The target is a YecA family protein from Paraglaciecola.

Target sequence: MTITFVREQELKALCQSDALSHALFSVDYLKGLVFAVASAPEIPMPEVWLPWIFREHGQLPDTGTADKLTDILMGLLQHQLRLMRDDQVRLDDGLELPPDAHKINTEQLPLSRWCNGVLAGHSRLEKVWNNAWQKMHNKNPHAMPAATKNLSHCLTMFSTFADLPLAFEQAKVRDNDKQFVALLPTVFLSLPPALQTYVNLSGTLVEYLLNQFETFSPPSK

Starting minibinder: MSFNSFGFSSFADWYKEFLRLQFEELEEYLEEHGGDEEEEEEKILEFVRSFGFDSLEEFEEFLEED

A model of the two together, with the target as the first chain:
Amino acid sequence: MTITFVREQELKALCQSDALSHALFSVDYLKGLVFAVASAPEIPMPEVWLPWIFREHGQLPDTGTADKLTDILMGLLQHQLRLMRDDQVRLDDGLELPPDAHKINTEQLPLSRWCNGVLAGHSRLEKVWNNAWQKMHNKNPHAMPAATKNLSHCLTMFSTFADLPLAFEQAKVRDNDKQFVALLPTVFLSLPPALQTYVNLSGTLVEYLLNQFETFSPPSK
Amino acid sequence: MSFNSFGFSSFADWYKEFLRLQFEELEEYLEEHGGDEEEEEEKILEFVRSFGFDSLEEFEEFLEED
């Protein structure tokens, strides 16, 4: 079974097309966004999350294009859910940490675009996460300190790689810029484990949403 | 969200805390699913190598720097 989404090049071509390049975020951003949607404790209905794919003031040229994008993006969501179900959560091979990445503009680095997509999706899902968080707090308050630290570390990991020039400047303010540069390749190796931690944390939260989750079951095999 | 917003004084201190949390999860797993010493040693070695360390000693030394 290929780990790569079979329609990825089709989606990429749409995102780069003259008709849509000003309306849609990049394919890397959209993959990150769909990862966040797939990882939500409750996955929202498509009419809720599909609008998040558009840049400010972005519009589609016709209904045929809208139908095609919907079909591709629903396929991407199903693909990501299958990876998660099969314990194959990973960083795509093309998302690399190049030398001197802290000097690369955020919109020029595929890794950073992907992380920005994840953070955007997470932010849009804030109420979903907060609701699940409150239920876990009420039923199992002793688990909250570790869960809170885990979520915080995951989001900080995503934020670091989402804007490496900013992360570098923040380290520089504390005279830690040399340390940051030297350690960054090692920290990058922790990004796949951080993705798995994020997915596992969401899975734990689902247990506290049992009735709501069973009403809205994810796609199965 | 940044490492500074969670009260860590450095990027390295933040990263070390992440690694400690990951190792604590491994320790809990090993306690619940205990195998013989060889099996546990192999899982620990796999763990530290996944983060770029050659041995548990190297991993622990990194965590205790500064």
């Amino acid at each position: 079974m290929t780990i790569t989404f079979v329609r990825e090049q089709e989606l990429k071509a749409l995102c780069q097309s003259d008709a849509l390049s000003h309306a849609l975020f990049s394919v890397d951003y959209l993959k990150g966004l769909v990862f966040a949607v797939a990882s939500a404790p409750e996955i929202p209905m498509p009419e809720v999350w599909l609008p998040w794919i558009f840049r400010e003031h972005g519009q589609l040229p016709d209904t045929g294009t809208a139908d095609k994008l919907t079909d591709i993006l629903m396929g991407l969501l199903q693909h990501q859910l299958r990876l998660m179900r099969d314990d194959q959560v990973r960083l795509d091979d093309g998302l690399e940490l190049p030398p001197d990445a802290h000097k690369i503009n955020t919109e020029q680095l595929p890794l950073s675009r992907w992380c920005n997509g994840v953070l955007a999706g997470h932010s849009r899902l804030e109420k979903v996460w907060n609701n699940a968080w409150q239920k876990m707090h009420n039923k199992n308050p002793h688990a909250m300190p570790a869960a809170t630290k885990n979520l915080s570390h995951c989001l900080t990991m995503f934020s670091t790689f989402a804007d490496l020039p900013l992360a570098f400047e923040q380290a520089k303010v504390r005279d830690n810029d040399k340390q940051f540069v030297a350690l960054l390749p090692t920290v990058f190796l922790s990004l796949p484990p951080a993705l798995q931690t994020y997915v596992n944390l969401s899975g734990t939260l689902v247990e506290y949403l049992l009735n709501q989750f069973e009403t809205f079951s994810p796609p199965s095999k | 969200m940044s490492f500074n917003s969670f009260g860590f004084s450095s990027f390295a201190d933040w990263y070390k805390e992440f690694l400690r949390l990951q190792f604590e999860e491994l320790e809990e797993y090993l306690e619940e699913h205990g195998g013989d010493e060889e099996e546990e040693e192999e899982k620990i070695l796999e763990f530290v190598r996944s983060f770029g360390f050659d041995s548990l000693e190297e991993f622990e030394e990194f965590l205790e720097e500064d």

All structures and verdicts on binding here were computed, not measured.

## Mutant 1: Y15L

Y15L made predicted binding much weaker than that of the starting design. Tyr15, in the binder's first helix, had packed against target Leu183, Thr186, Val187 and Ser190 while hydrogen bonding to Ser190 and the Thr186 backbone. The mutant could not be placed on the target with confidence. Leucine is shorter and has neither a ring nor a hydroxyl, so it probably gave up both packing and polar anchoring.

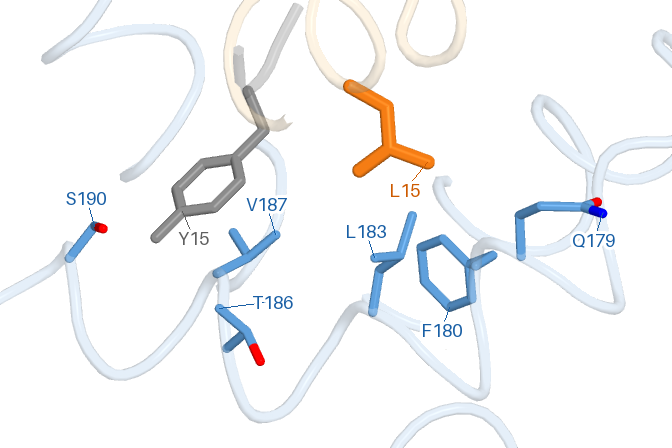
Y15L, with the old side chain in gray, the new one in orange, and target residues including Leu183, Thr186, Val187 and Ser190 in blue. Only one of the repeated predictions is pictured each time, with dashes for its possible hydrogen bonds; the text follows the consensus of the predictions, so the two can differ.

## Mutant 2: E25N

With E25N, predicted binding stayed about the same. Glu25, further along the binder's first helix, hydrogen bonded to target Asn150, and asparagine did so too. A neutral amide partner does not require a charge, which may explain why either served. The starting design remained the current lead.

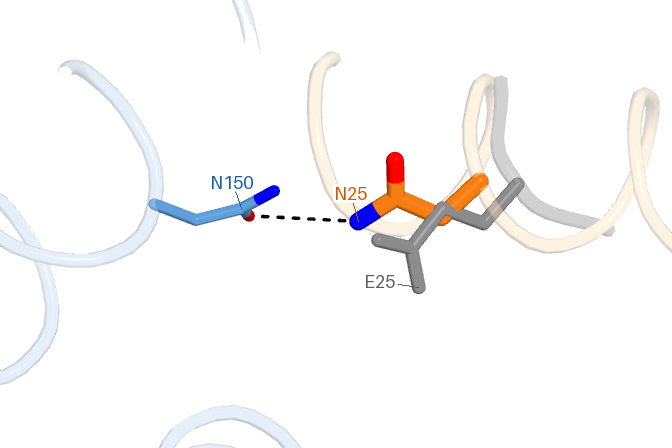
E25N beside target Asn150.

## Mutant 3: M1L

M1L was predicted to be tolerated, with no gain, and was not kept. At the start of the binder's N-terminal loop, Met1 lay against target Leu155 and made a backbone hydrogen bond to Ser159. Leucine only grazed Ser159, and the backbone bond from binder Ser9 to target Asn176 also disappeared. The contacts do not explain why these losses cost so little.

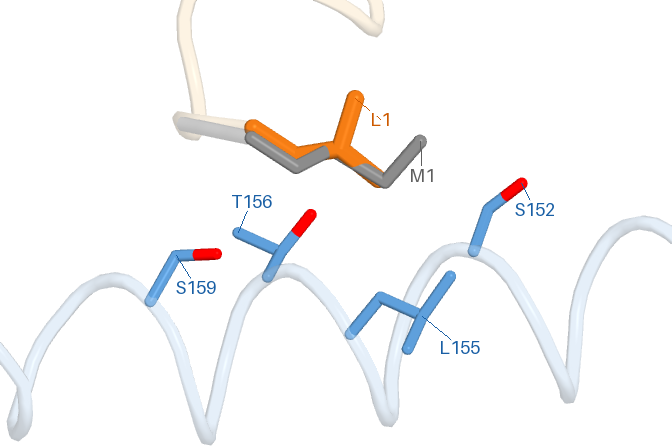
M1L with target Ser152, Leu155, Thr156 and Ser159.

## Mutant 4: F11H

F11H badly underperformed the current lead in silico. Phe11, in the binder's first helix, had nestled among target Thr160, Phe180, Leu183 and Val187, and no reliable complex emerged with histidine. That patch is largely hydrophobic, so a smaller, polar ring would probably fill it less well and shed water without finding good hydrogen bond partners.

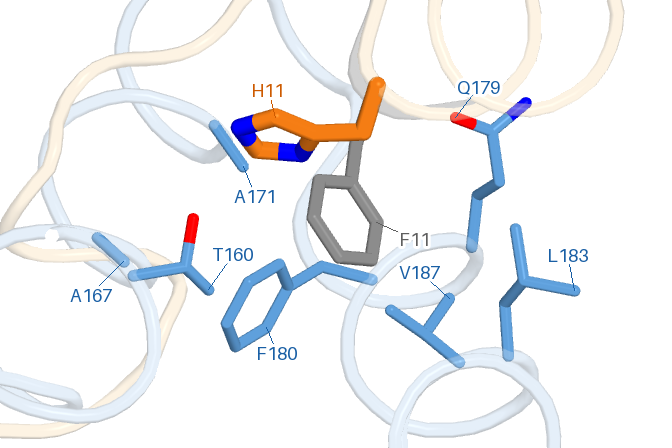
F11H laid onto the earlier design's pose, near target Thr160, Phe180, Leu183 and Val187.

## Mutant 5: A12L

A12L left predicted binding essentially unchanged. Ala12, in the binder's first helix, touched target Gln179 and made a backbone hydrogen bond to it. Leucine preserved these interactions and also reached target Leu183. The added hydrophobic contact brought no evident benefit, so alanine stayed.

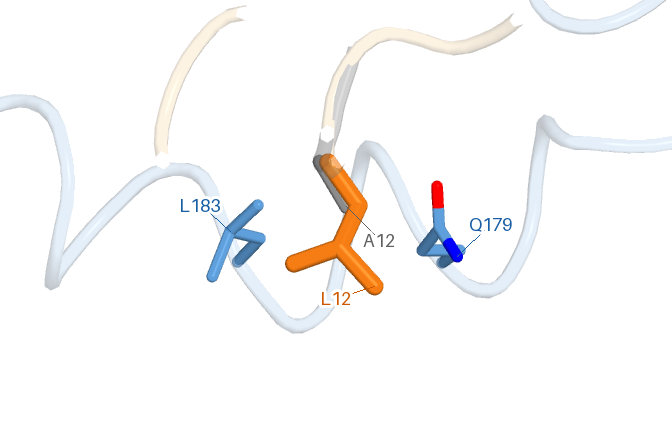
A12L next to target Gln179 and Leu183.

## Mutant 6: S10Q

The S10Q mutation was neutral in silico and was set aside. Ser10, in the binder's loop, only brushed target Asn176 and Gln179. Glutamine extended that faint contact to Arg174, while binder Ser9 lost its backbone bond to target Asn176. Exchanging polar side chains with so little hold on the target plausibly changed little.

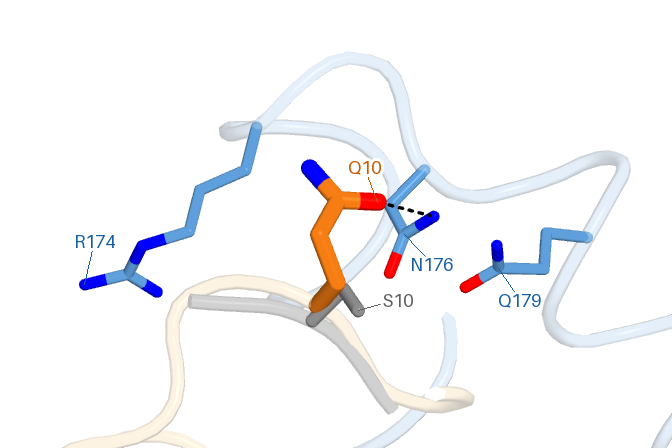
S10Q with target Arg174, Asn176 and Gln179.

## Mutant 7: A12W

A12W was predicted to be severely damaging. Where binder Ala12 had sat against target Gln179, tryptophan left the model without a trustworthy binding arrangement. Since leucine had fitted here, the position evidently had some spare room, but probably too little for a broad, rigid indole.

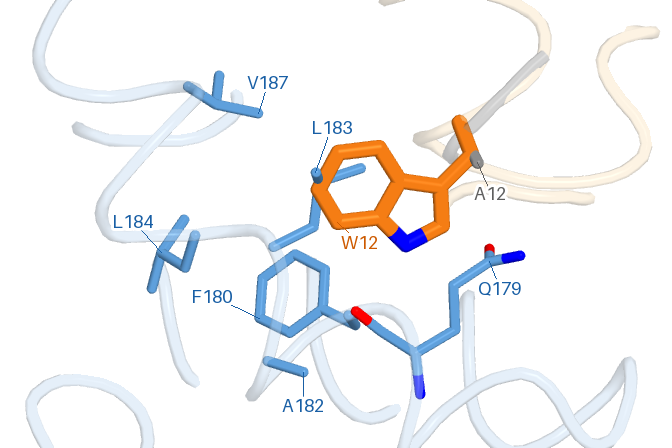
A12W superimposed on the earlier design's pose, with target residues including Gln179, Ala182 and Leu183.

## Mutant 8: N4I

N4I made predicted binding stronger and became the current lead. In the binder's loop, Asn4 had hydrogen bonded to and rested against target Arg174. Isoleucine gave up that bond but packed against both Gln170 and Arg174, whose side chains have aliphatic stretches that can suit a hydrophobic neighbor.

Other contacts shifted too. Binder Met1 reached target Ser152, binder Phe6 reached target His153, and binder Phe11 replaced Ser9 in making a backbone bond to target Asn176. The gain may therefore reflect better seating of the whole loop.

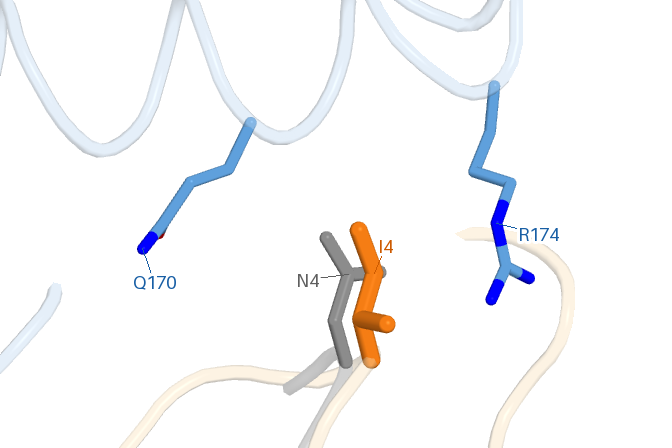
N4I beside target Gln170 and Arg174.

## Mutant 9: W14I

Adding W14I to the current lead weakened predicted binding sharply. Trp14, in the binder's first helix, had spanned target His153, Thr156, Met157 and Val187 and hydrogen bonded to His153. With isoleucine, the binder's placement became uncertain. A compact branched side chain presumably could not cover that surface, and it has no equivalent of the indole NH.

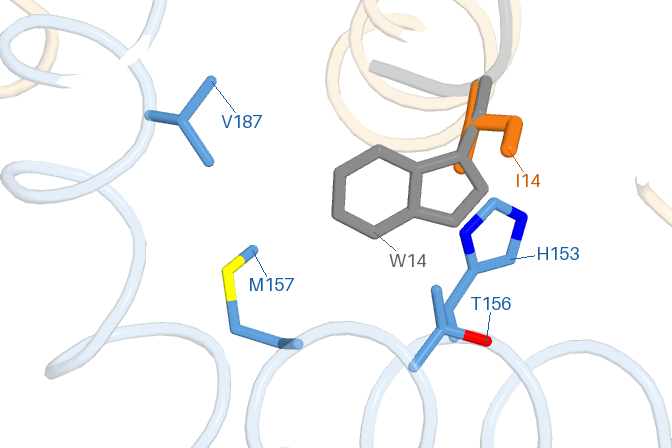
W14I laid onto the earlier design's pose, among target His153, Thr156, Met157 and Val187.

## Mutant 10: F3K

Predicted binding was far weaker with F3K. Phe3, in the binder's loop, had lain across target Gln170, Ala171 and Arg174, whereas lysine found no lasting contact. Binder Met1 also lost its packing with target Ser152 and Leu155, as did binder Phe6 with target His153. The ring probably held the loop down, a job poorly suited to a flexible positive side chain near an arginine.

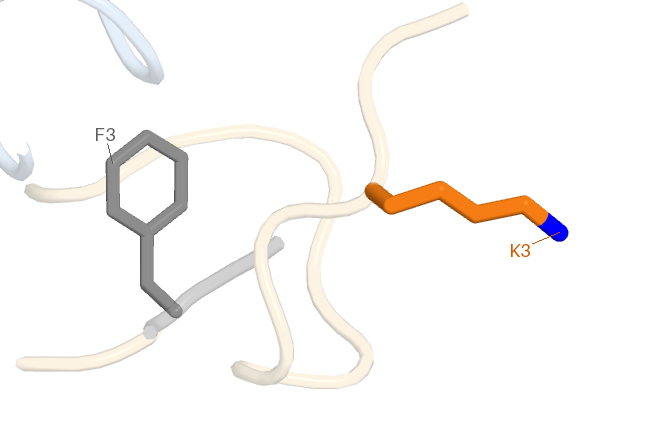
F3K with the old binder laid onto the new pose and no target residue near enough to draw.

## Mutant 11: Q22I

Q22I underperformed by a wide margin in silico. Gln22, in the binder's first helix, had hydrogen bonded to target Thr197. The mutant docked differently, with Ile22 against target Leu183 and Val187, the patch previously covered by binder Phe11 and Tyr15. Losing a polar anchor while adding a hydrophobic side chain may have encouraged this rearrangement.

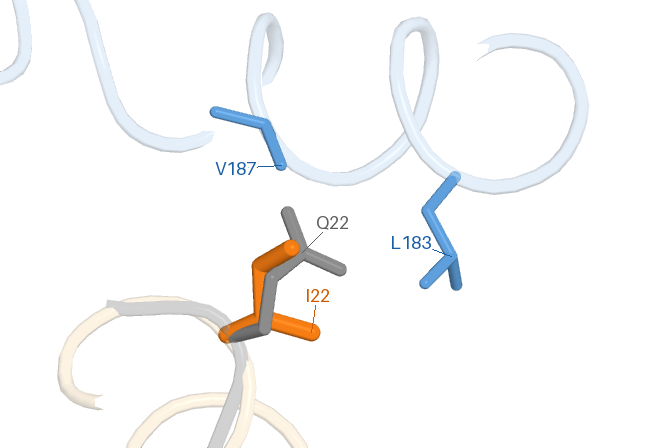
Q22I near target Leu183 and Val187, with the old binder laid onto the new pose.

## Mutant 12: L21N

L21N was predicted to be tolerated, but offered no advantage and was dropped. Leu21, in the binder's first helix, leaned on target Lys149 and His153. Asparagine kept the Lys149 contact and hydrogen bonded to target Asn150, while binder Phe8 and Trp14 stopped packing against His153. The new bond may have offset the lost packing.

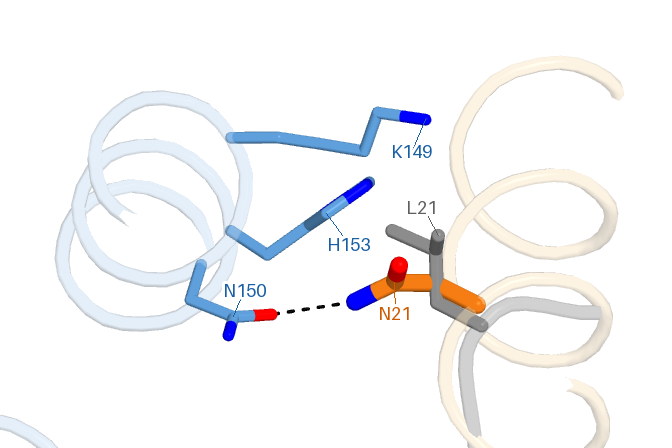
L21N with target Lys149, Asn150 and His153.

## Mutant 13: E17D

E17D outperformed the current lead in silico and was carried forward alongside N4I. Glu17, in the binder's first helix, formed a salt bridge with target Lys149 and packed against His153. Aspartate retained both and added a hydrogen bond to His153, although binder Leu21 lost contact with that histidine. Shortening the side chain by a methylene probably placed the carboxylate where it could serve both partners.

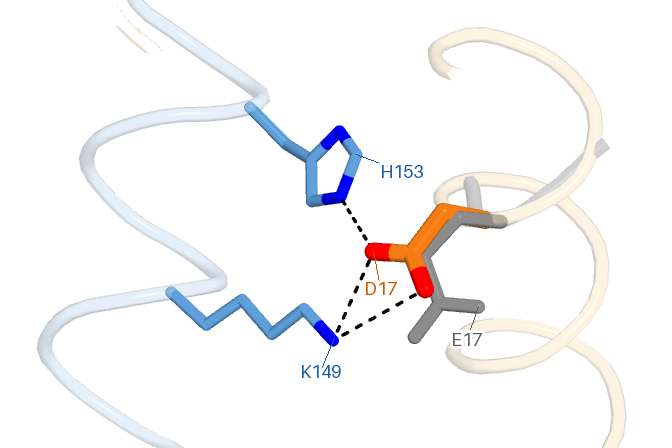
E17D beside target Lys149 and His153.

## Mutant 14: F6M

F6M made no real difference to predicted binding, so phenylalanine stayed. Phe6, in the binder's loop, covered target Lys149, Ser152 and His153, and methionine traded Lys149 for Thr156. A flexible nonpolar chain could apparently stand in for the ring on this stretch of target helix.

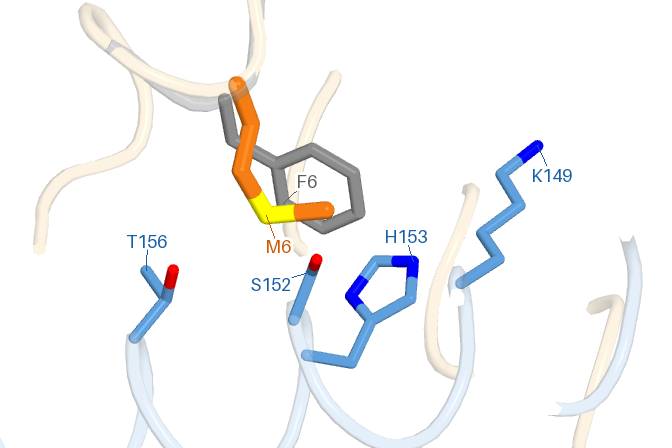
F6M with target Lys149, Ser152, His153 and Thr156.

## Mutant 15: A12L

A12L, now on the N4I+E17D background, was again predicted to be neutral and was not adopted. Leucine kept alanine's interactions with target Gln179 and added Leu183, as before. Elsewhere, binder Leu21 gained contact with target Asn150 and binder Phe3 lost contact with target Arg174. The repeat suggests that extra packing here was worth little.

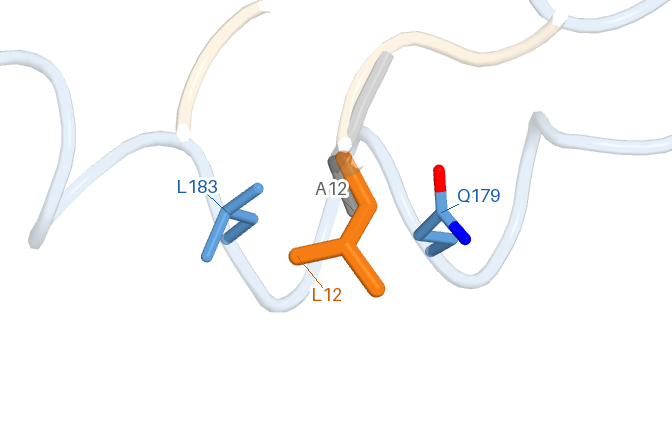
A12L alongside target Gln179 and Leu183.

## Mutant 16: S9D

S9D roughly matched the current lead in silico and did not replace it. By now Ser9, in the binder's loop, made a backbone hydrogen bond to target Arg174. Aspartate kept it and added a salt bridge to the same residue. The cost of removing water from the charges may have cancelled their attraction.

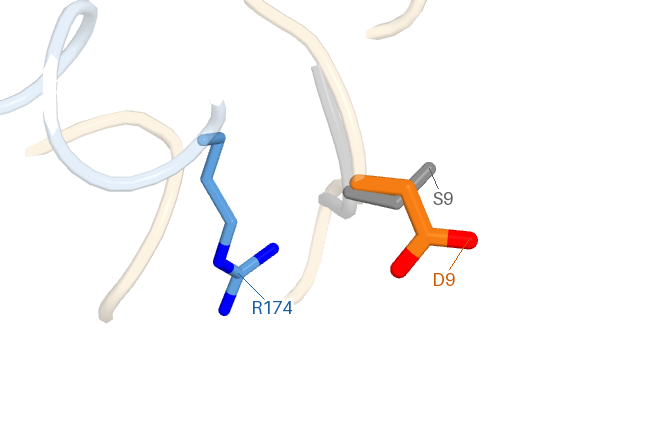
S9D next to target Arg174.

## Mutant 17: Y15Q

Y15Q was predicted to be highly damaging. No dependable complex was found once binder Tyr15 was gone, along with its packing and hydrogen bonds around target Thr186 and Ser190. Glutamine can hydrogen bond and leucine can pack, yet neither sufficed, suggesting that the site depends on the ring's size and reach, perhaps together with its hydroxyl.

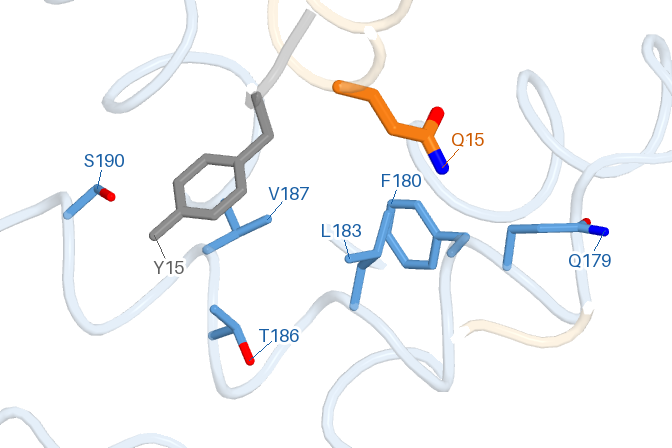
Y15Q with target residues including Leu183, Thr186, Val187 and Ser190.

## Mutant 18: M1N

With M1N, predicted binding became much weaker, and the current lead stood. Binder Met1 had packed along target Ser152, Leu155 and Thr156, but asparagine kept only the backbone bond to Ser159. Target Arg174 also lost its packing with binder Phe3 and its backbone bonds with binder Phe8 and Ser9. As leucine had been tolerated, albeit in the starting design, a hydrophobic first residue may help seat the loop.

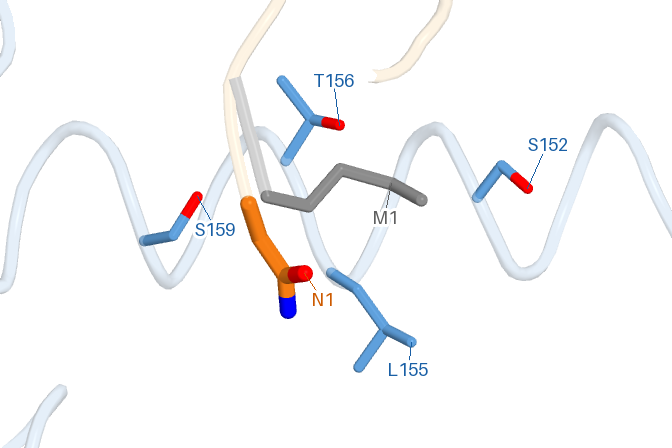
M1N with target Ser152, Leu155, Thr156 and Ser159.

## The resulting design

The best design was N4I+E17D, with far stronger predicted binding than the start and a confidently modelled interface.

Final sequence: MSFISFGFSSFADWYKDFLRLQFEELEEYLEEHGGDEEEEEEKILEFVRSFGFDSLEEFEEFLEED

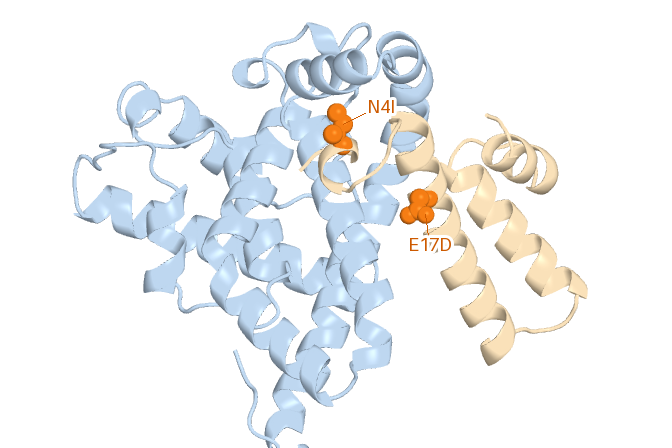
The final complex, with the target in pale blue, the binder in pale orange and the side chains changed by N4I+E17D as orange spheres.

## What this target wants

The predictions favor an aromatic face on the binder's first helix: Phe11 against target Phe180, Leu183 and Val187, Trp14 reaching from target His153 to Val187, and Tyr15 bonding to target Thr186 and Ser190. Binder Phe18, Phe51 and Phe62 also packed against the target but were never varied.

Further along that helix, they favor polar partners: binder Asp17 for target Lys149 and His153, binder Gln22 for target Thr197, and glutamate or asparagine at position 25 for target Asn150. In the binder's loop they favor nonpolar side chains, namely Met1, Phe3, Ile4, and phenylalanine or methionine at position 6.

Binder positions 9, 10 and 21 accepted the polar replacements tried, and position 12 accepted leucine, though added contacts alone did not ensure stronger predicted binding. The predictions argue against smaller side chains at positions 11, 14 and 15, polar or charged ones at 1 and 3, a very bulky one at 12, and a hydrophobic replacement for Gln22.